# Sequence swaps in a nanobody against a plasmid stabilization system protein

The target was a plasmid stabilization system protein from Pseudomonadota.

Target sequence: MLSYEITALAEEDLRAIARYTVDTWGIEQAKHYEALLLKRFQEIAQGNITPKVFLKNRSDLLFTHCEHHFIFYWQPKDRKKPIILAVLHERMDLMQRVKNRLVT

Starting nanobody, numbered sequentially along the chain: QVQLVESGGGMVQPGGSLRLSCAASGFIGSFADLSWVRRAPGKGPEWVSSISLFSGRTLYADSVKGRFTISRDNAKNTLYLQMNSLKPEDTALYYCAKSYSGDRREYDDWGQGTQVTVSS

In silico complex, binder last:
């Protein structure tokens, strides 16, 4: 059982990262990079990171850095499990891409 | 590199059942999907079902919903397709495939397939 939830779009992000990593760096580096991302997801769920707010008026929309990617997650105070919303390369237009995934 | 080997195909009567297996070896990746894809005689590939290795989320083609069940045994690194209420139109070569894409038309690795024949 996962200690966090993940959106379908965030799963697509992970698939794209895995494909790129294998194609670009090979299998051993891809295994290592996947392990780093998975560890960071666990740290998010356990509260073992210093959260950062992405938008000033949305204290429940948080993010953290992992290697070359930012992980965006939603965790309001009354929710036990965070929801992974996006895993985006640090060179992407983060504001535009995150806002496109917010419905409201 | 990954190797995918399908088994469990055969001949059954309409209304029968079969369970297909796909043994996986090598690096699959935690973020990939495993899928069943079939190719009927004279037709192109048709996606049947997928399971996410990360979340366990399953998806099915409309033509098989309620009749087929995809599952995975992580300990044995094996993918299964339980096929119930088989029909003649299910006759096809069934492939196990690995994908890093959710669009169901792009697959990175394939097995050699196992034949399922449903006799009328």

All structures and outcomes here were predicted by computer, and none was measured.

## Round 1: S30H/F54L/G102S

S30H/F54L/G102S far outperformed the starting nanobody in silico and became the reference, the design on which further swaps were built. In CDR1, His30 kept serine's backbone hydrogen bond to target Glu34, added a side-chain one, and rested against Glu34 and Leu38. In CDR2, Phe54 had lain against target Tyr4, Ile6, Leu14, Leu38 and Phe41, whereas the smaller leucine only grazed that patch. Ser102, in CDR3, brushed target Glu12 and Arg15. Because the swaps came together, none could be credited alone.

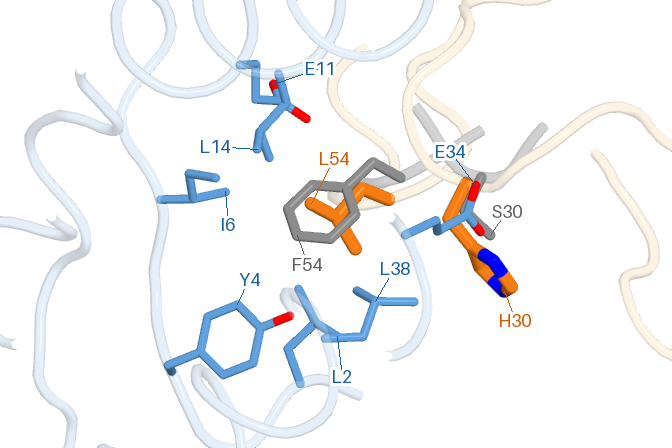
F54L and S30H, with old side chains in gray, new ones in orange, and target residues including Tyr4, Ile6, Glu34 and Leu38 in blue. These views use one predicted model apiece and draw its polar contacts as dashes; the text goes by what most predictions agree on, which may be fewer bonds.

## Round 2: F31D/S52R

Predicted binding was far weaker with F31D/S52R. The variant could not be placed reliably, so its contacts were unknown. In the reference, Phe31 nestled among target Leu14, Ala18, Glu34, Leu37 and Leu38, and Ser52 hydrogen-bonded to target Glu11. Burying aspartate in a largely nonpolar site beside a glutamate was plausibly costly, though the arginine may also have contributed.

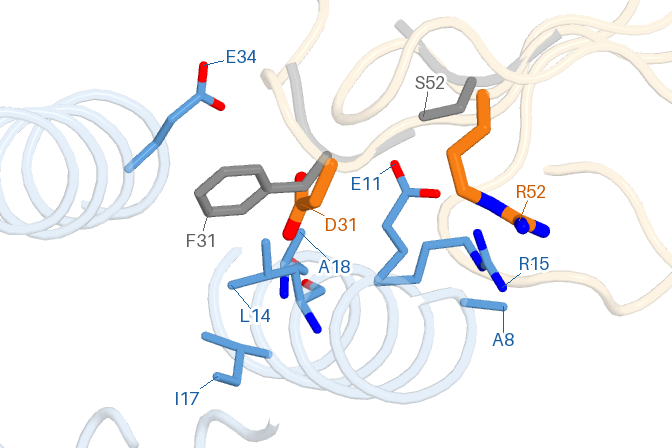
F31D/S52R laid onto the earlier design's pose, near target Glu11, Leu14, Arg15, Ala18 and Glu34.

## Round 3: F31L/R57K

F31L/R57K underperformed the reference by a wide margin in silico. Leu31 still met target Leu14, Ala18 and Glu34 but fell short of Leu37 and Leu38. Arg57 had formed a salt bridge with target Glu11, hydrogen-bonded to the Ile6 backbone and leaned on Ala8, while lysine held no lasting contact. Binder Asp33 also ended up near the like-charged target Glu11. Preserving hydrophobicity and charge was apparently insufficient, perhaps because leucine lacks the ring's reach and lysine lacks arginine's broad array of hydrogen-bond donors.

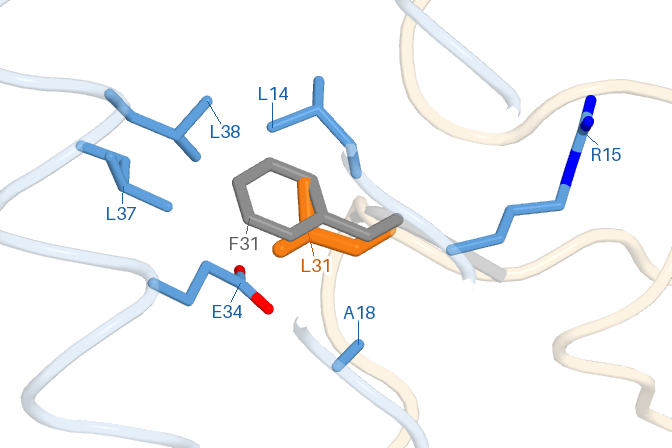
F31L among target Leu14, Ala18, Glu34, Leu37 and Leu38.

## Round 4: F27Q/R57S

With F27Q/R57S, predicted binding weakened greatly. Phe27 had covered target Ile27 and Lys31, but the polar glutamine retained only Lys31. The short Ser57 scarcely reached target Glu11, and binder Glu106 lost its salt bridge to target Arg19. Either swap could have caused the decline.

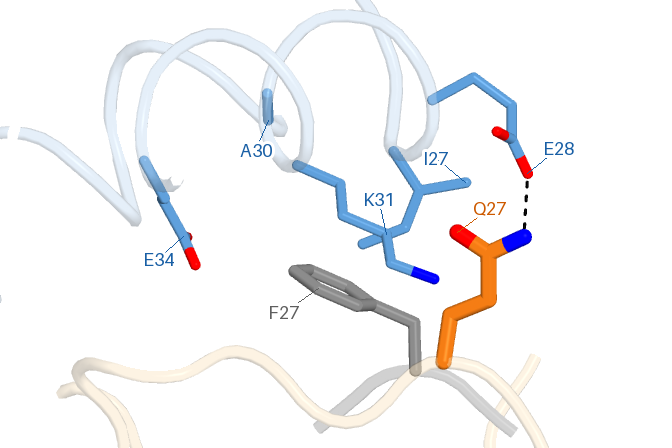
F27Q beside target Ile27 and Lys31.

## Round 5: F31W/S99Y

F31W/S99Y gave much weaker predicted binding. Trp31 touched the same target residues as phenylalanine, Tyr99 skimmed target Arg15 as serine had, and binder Leu54 gained contact with target Ile6. The contacts did not explain the loss.

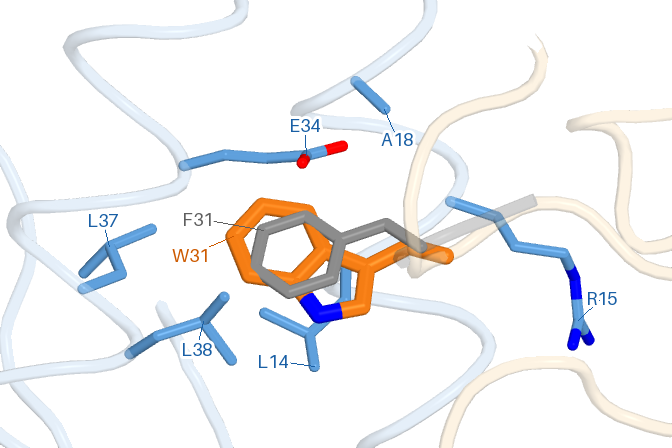
F31W among target Leu14, Ala18, Glu34, Leu37 and Leu38.

## Round 6: H30S/S52R/L54F

H30S/S52R/L54F underperformed in silico. Ser30 gave up histidine's packing, while Phe54 recovered its original nonpolar contacts. Arg52 formed salt bridges with target Glu11 and Glu12 but sat against the positively charged Arg15. Elsewhere, binder Arg57 lost its bond to the target's Ile6 backbone, and binder Asp108 its bridge to Arg19. Repulsion and these losses may have outweighed the new charge pairs.

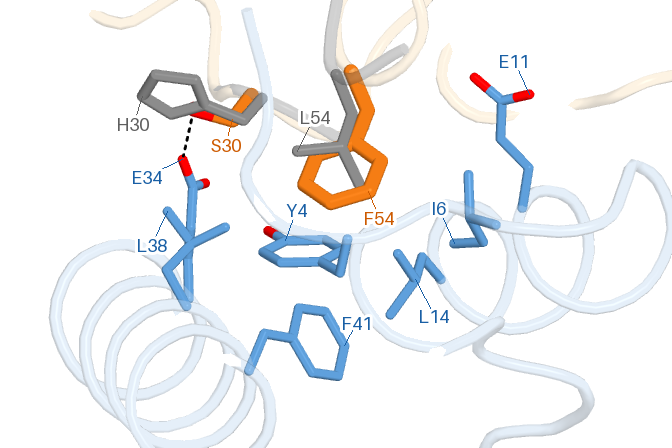
L54F and H30S with target Tyr4, Ile6, Leu14, Glu34, Leu38 and Phe41.

## Round 7: G29N/S52N/E106A

G29N/S52N/E106A left predicted binding about unchanged, and the reference stood. Where glycine had hardly touched the target, Asn29 met Ala18 and hydrogen-bonded to Glu34. Asn52 exchanged serine's hydrogen bond to target Glu11 for packing, and Ala106 gave up the bridge to target Arg19. These effects may have cancelled, or each may have been small.

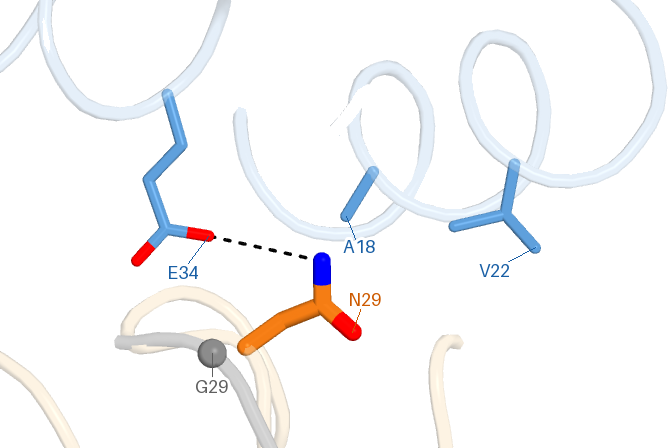
G29N near target Ala18, Val22 and Glu34.

## Round 8: H30V/L54P/S102G

In silico, H30V/L54P/S102G heavily underperformed the reference. Val30 preserved the packing and the backbone bond to target Glu34 but lost the side-chain bond. Pro54 pressed on target Glu11 instead of skirting the nonpolar patch, Gly102 no longer reached target Glu12, and binder Glu106 parted from target Arg19. Proline restricts the backbone and may have distorted CDR2, although it was not tested alone.

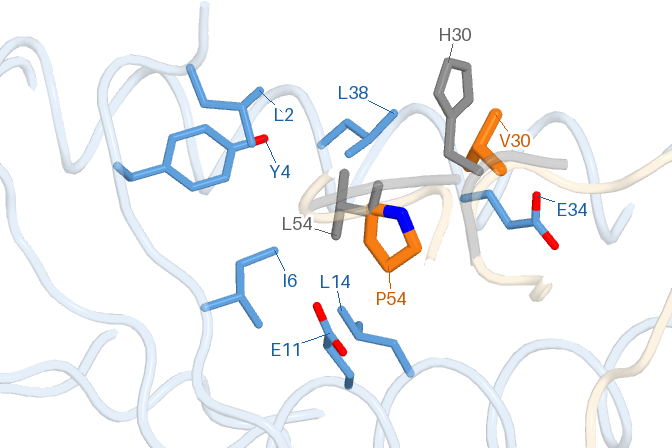
H30V and L54P with target Tyr4, Ile6, Glu11, Glu34 and Leu38.

## Round 9: E106N

E106N performed on a par with the reference in silico and was not adopted. The salt bridge to target Arg19 disappeared with no steady contact in its place. It seemed dispensable, possibly because binder Asp108 paired with the same arginine.

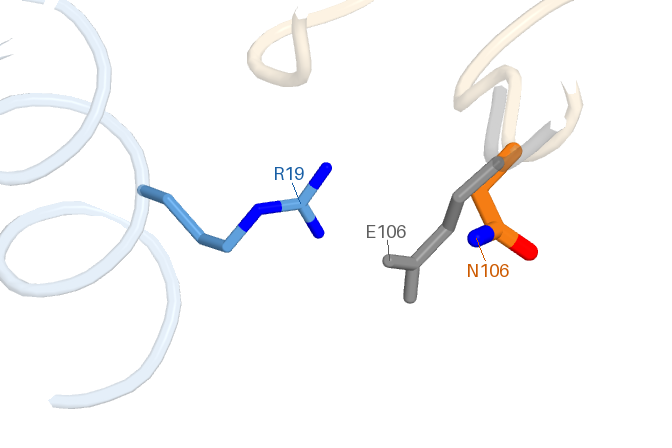
E106N beside target Arg19.

## Round 10: H30S

Predicted binding stayed about level with H30S, so the reference kept histidine. Serine maintained the backbone and side-chain hydrogen bonds to target Glu34 without packing against Glu34 or Leu38. That packing therefore appeared to add little, which pointed to F54L, G102S or both for the gain in round 1, and to S52R, L54F or both for the loss in round 6.

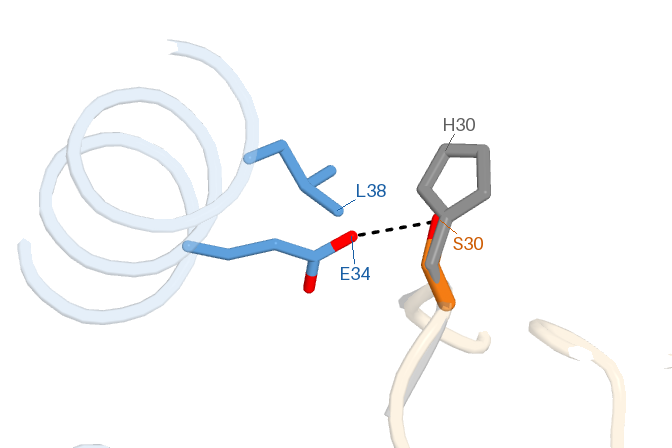
H30S beside target Glu34 and Leu38.

## Round 11: S102K/D108E

S102K/D108E made little difference to predicted binding and was set aside. Lys102 lay against target Glu12 without forming a salt bridge, while Glu108 maintained the bridge to target Arg19. Position 108 seemed to accept either acidic side chain.

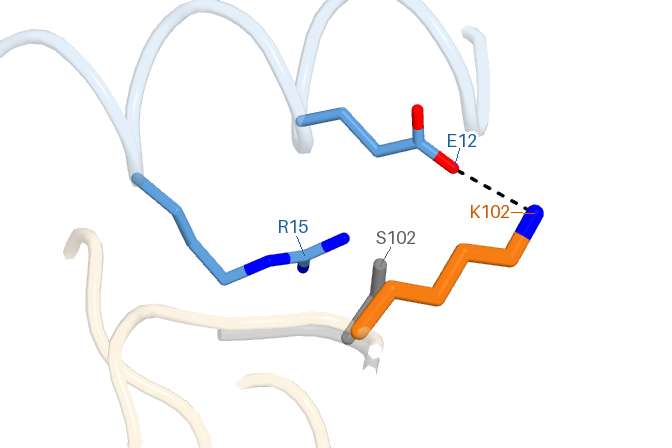
S102K near target Glu12 and Arg15.

## Round 12: Y100M/E106N

Y100M/E106N outperformed the reference in silico and replaced it. Met100 sat against target Ala18 and Arg19, as tyrosine had, and Asn106 only grazed Arg19. Since E106N alone had been neutral, Y100M was the likely source of the gain. Flexible methionine may have fitted the helix surface better than a rigid ring, but its unchanged partners left the reason open.

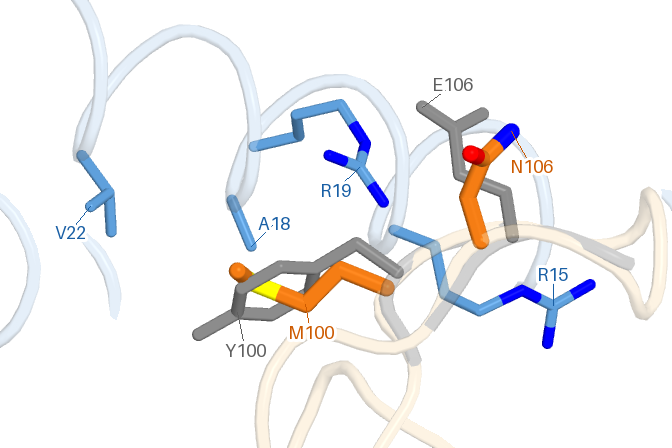
Y100M/E106N with target Arg15, Ala18, Arg19 and Val22.

## Round 13: F31Q/R57H/M100W

Far weaker predicted binding followed F31Q/R57H/M100W. No dependable arrangement of the complex emerged. The swaps removed Phe31's nonpolar ring and Arg57's long, charged side chain while adding bulk beside target Ala18 and Arg19, and their effects could not be separated.

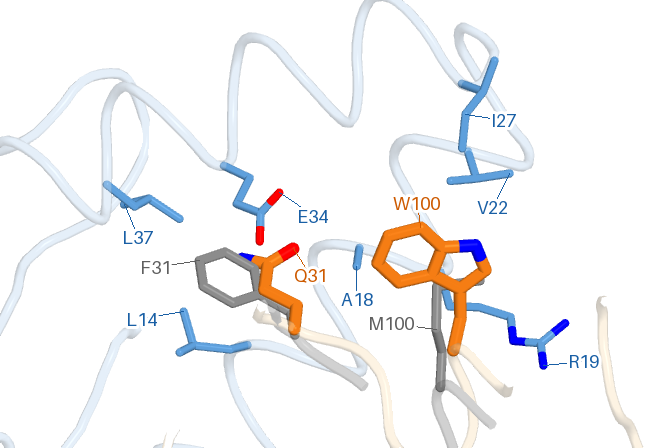
F31Q and M100W with target Leu14, Ala18, Arg19, Val22 and Glu34.

## Round 14: S52Y

S52Y strengthened predicted binding and was carried into a new reference. Tyrosine traded serine's hydrogen bond to target Glu11 for packing against Glu11 and Arg15. Other binder residues gained contacts too: Arg57 settled against target Glu11, Met100 reached Val22, and Ser102 hydrogen-bonded to Glu12. Glutamate and arginine have nonpolar stems on which a neutral ring can rest, so the benefit may have come from that packing, the adjustments around it, or both.

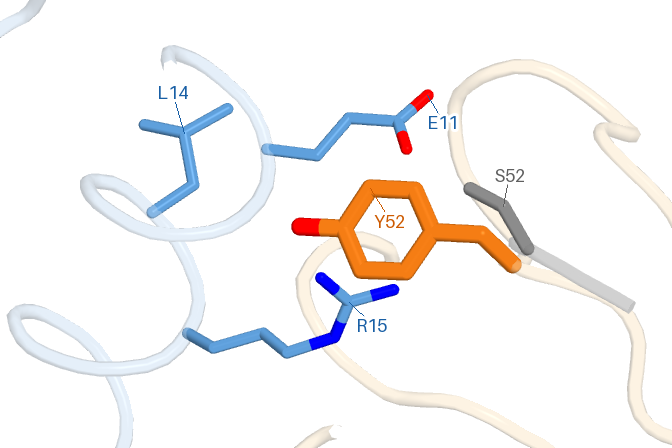
S52Y beside target Glu11, Leu14 and Arg15.

## Round 15: F27L/R57Y

F27L/R57Y sharply underperformed in silico. Leu27 kept target Lys31 but lost target Ile27, as glutamine had. Tyr57 still leaned on target Ala8 but lacked the Glu11 salt bridge and the Ile6 backbone bond, and binder Ser102 let go of target Glu12 and Arg15. New hydrogen bonds, from Tyr52 to target Arg15 and from the Leu54 backbone to target Glu11, apparently did not compensate.

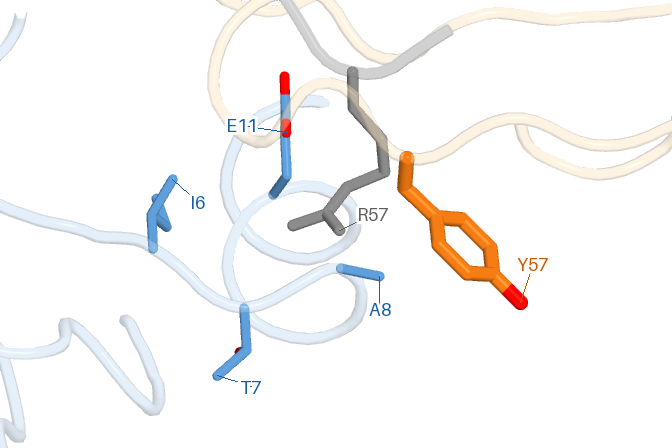
R57Y beside target Ile6, Thr7, Ala8 and Glu11.

## Round 16: Y52N

Y52N roughly matched the reference in silico, and tyrosine was retained. Asn52 stayed against target Glu11 but left Arg15, on which binder Asp33 now rested. Binder Ser102 lost its hydrogen bond to target Glu12. Neither that bond nor the ring thus seemed essential. Packing on Glu11 with a neutral side chain may have been the shared benefit, though Asn52 had brought no net gain alongside the other swaps of round 7.

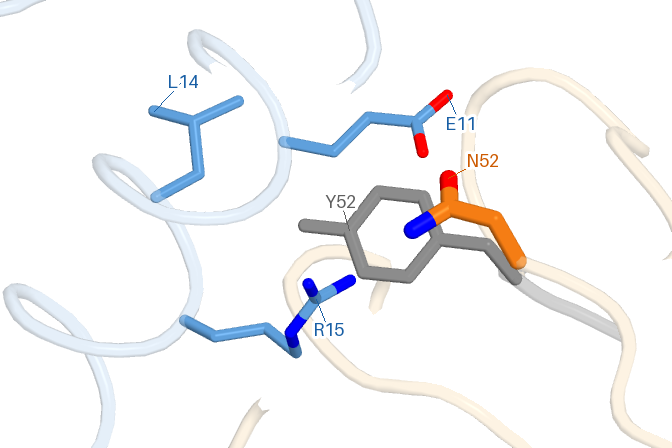
Y52N beside target Glu11, Leu14 and Arg15.

## The final design and what the target wants

The best design came from round 14. It carried S30H/S52Y/F54L/Y100M/G102S/E106N, had a confidently modelled interface and far outperformed the start in silico.

Final sequence: QVQLVESGGGMVQPGGSLRLSCAASGFIGHFADLSWVRRAPGKGPEWVSSIYLLSGRTLYADSVKGRFTISRDNAKNTLYLQMNSLKPEDTALYYCAKSMSSDRRNYDDWGQGTQVTVSS

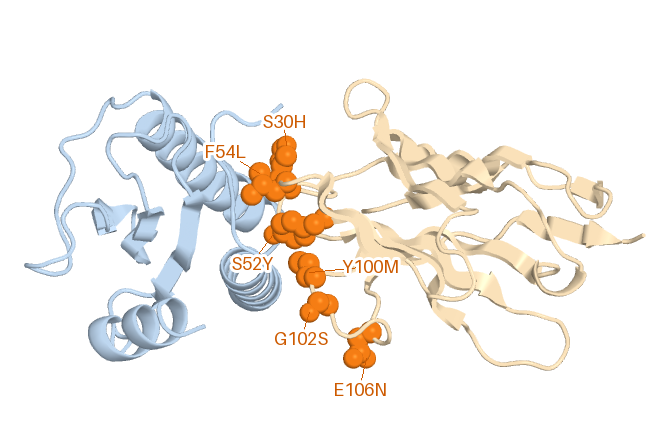
The final complex, with the target in pale blue, the binder in pale orange and side chains that differ from the start as orange spheres.

The predictions favored a binder with Phe31 in the leucine-rich site on the target's helices, Arg57 linking target Glu11 and the Ile6 backbone, and Phe27 covering target Ile27 and Lys31. Every variant that replaced one of these had far weaker predicted binding, although each also carried other swaps.

Around that core, they favored methionine at binder position 100, a neutral tyrosine or asparagine at 52, and histidine or serine at 30 to hydrogen-bond with target Glu34. Leu54 and Ser102 were favored as a pair, with lysine also tolerated at 102. The final design kept Asp33 on target Arg15 and Ser55 on target Glu11, though neither was varied. An acid at 108 paired with target Arg19, while the one at 106 was optional.

The predictions argued against replacing Phe27, Phe31 or Arg57, even with similar residues, and more tentatively against proline at 54 or a positive charge at 52, next to target Arg15.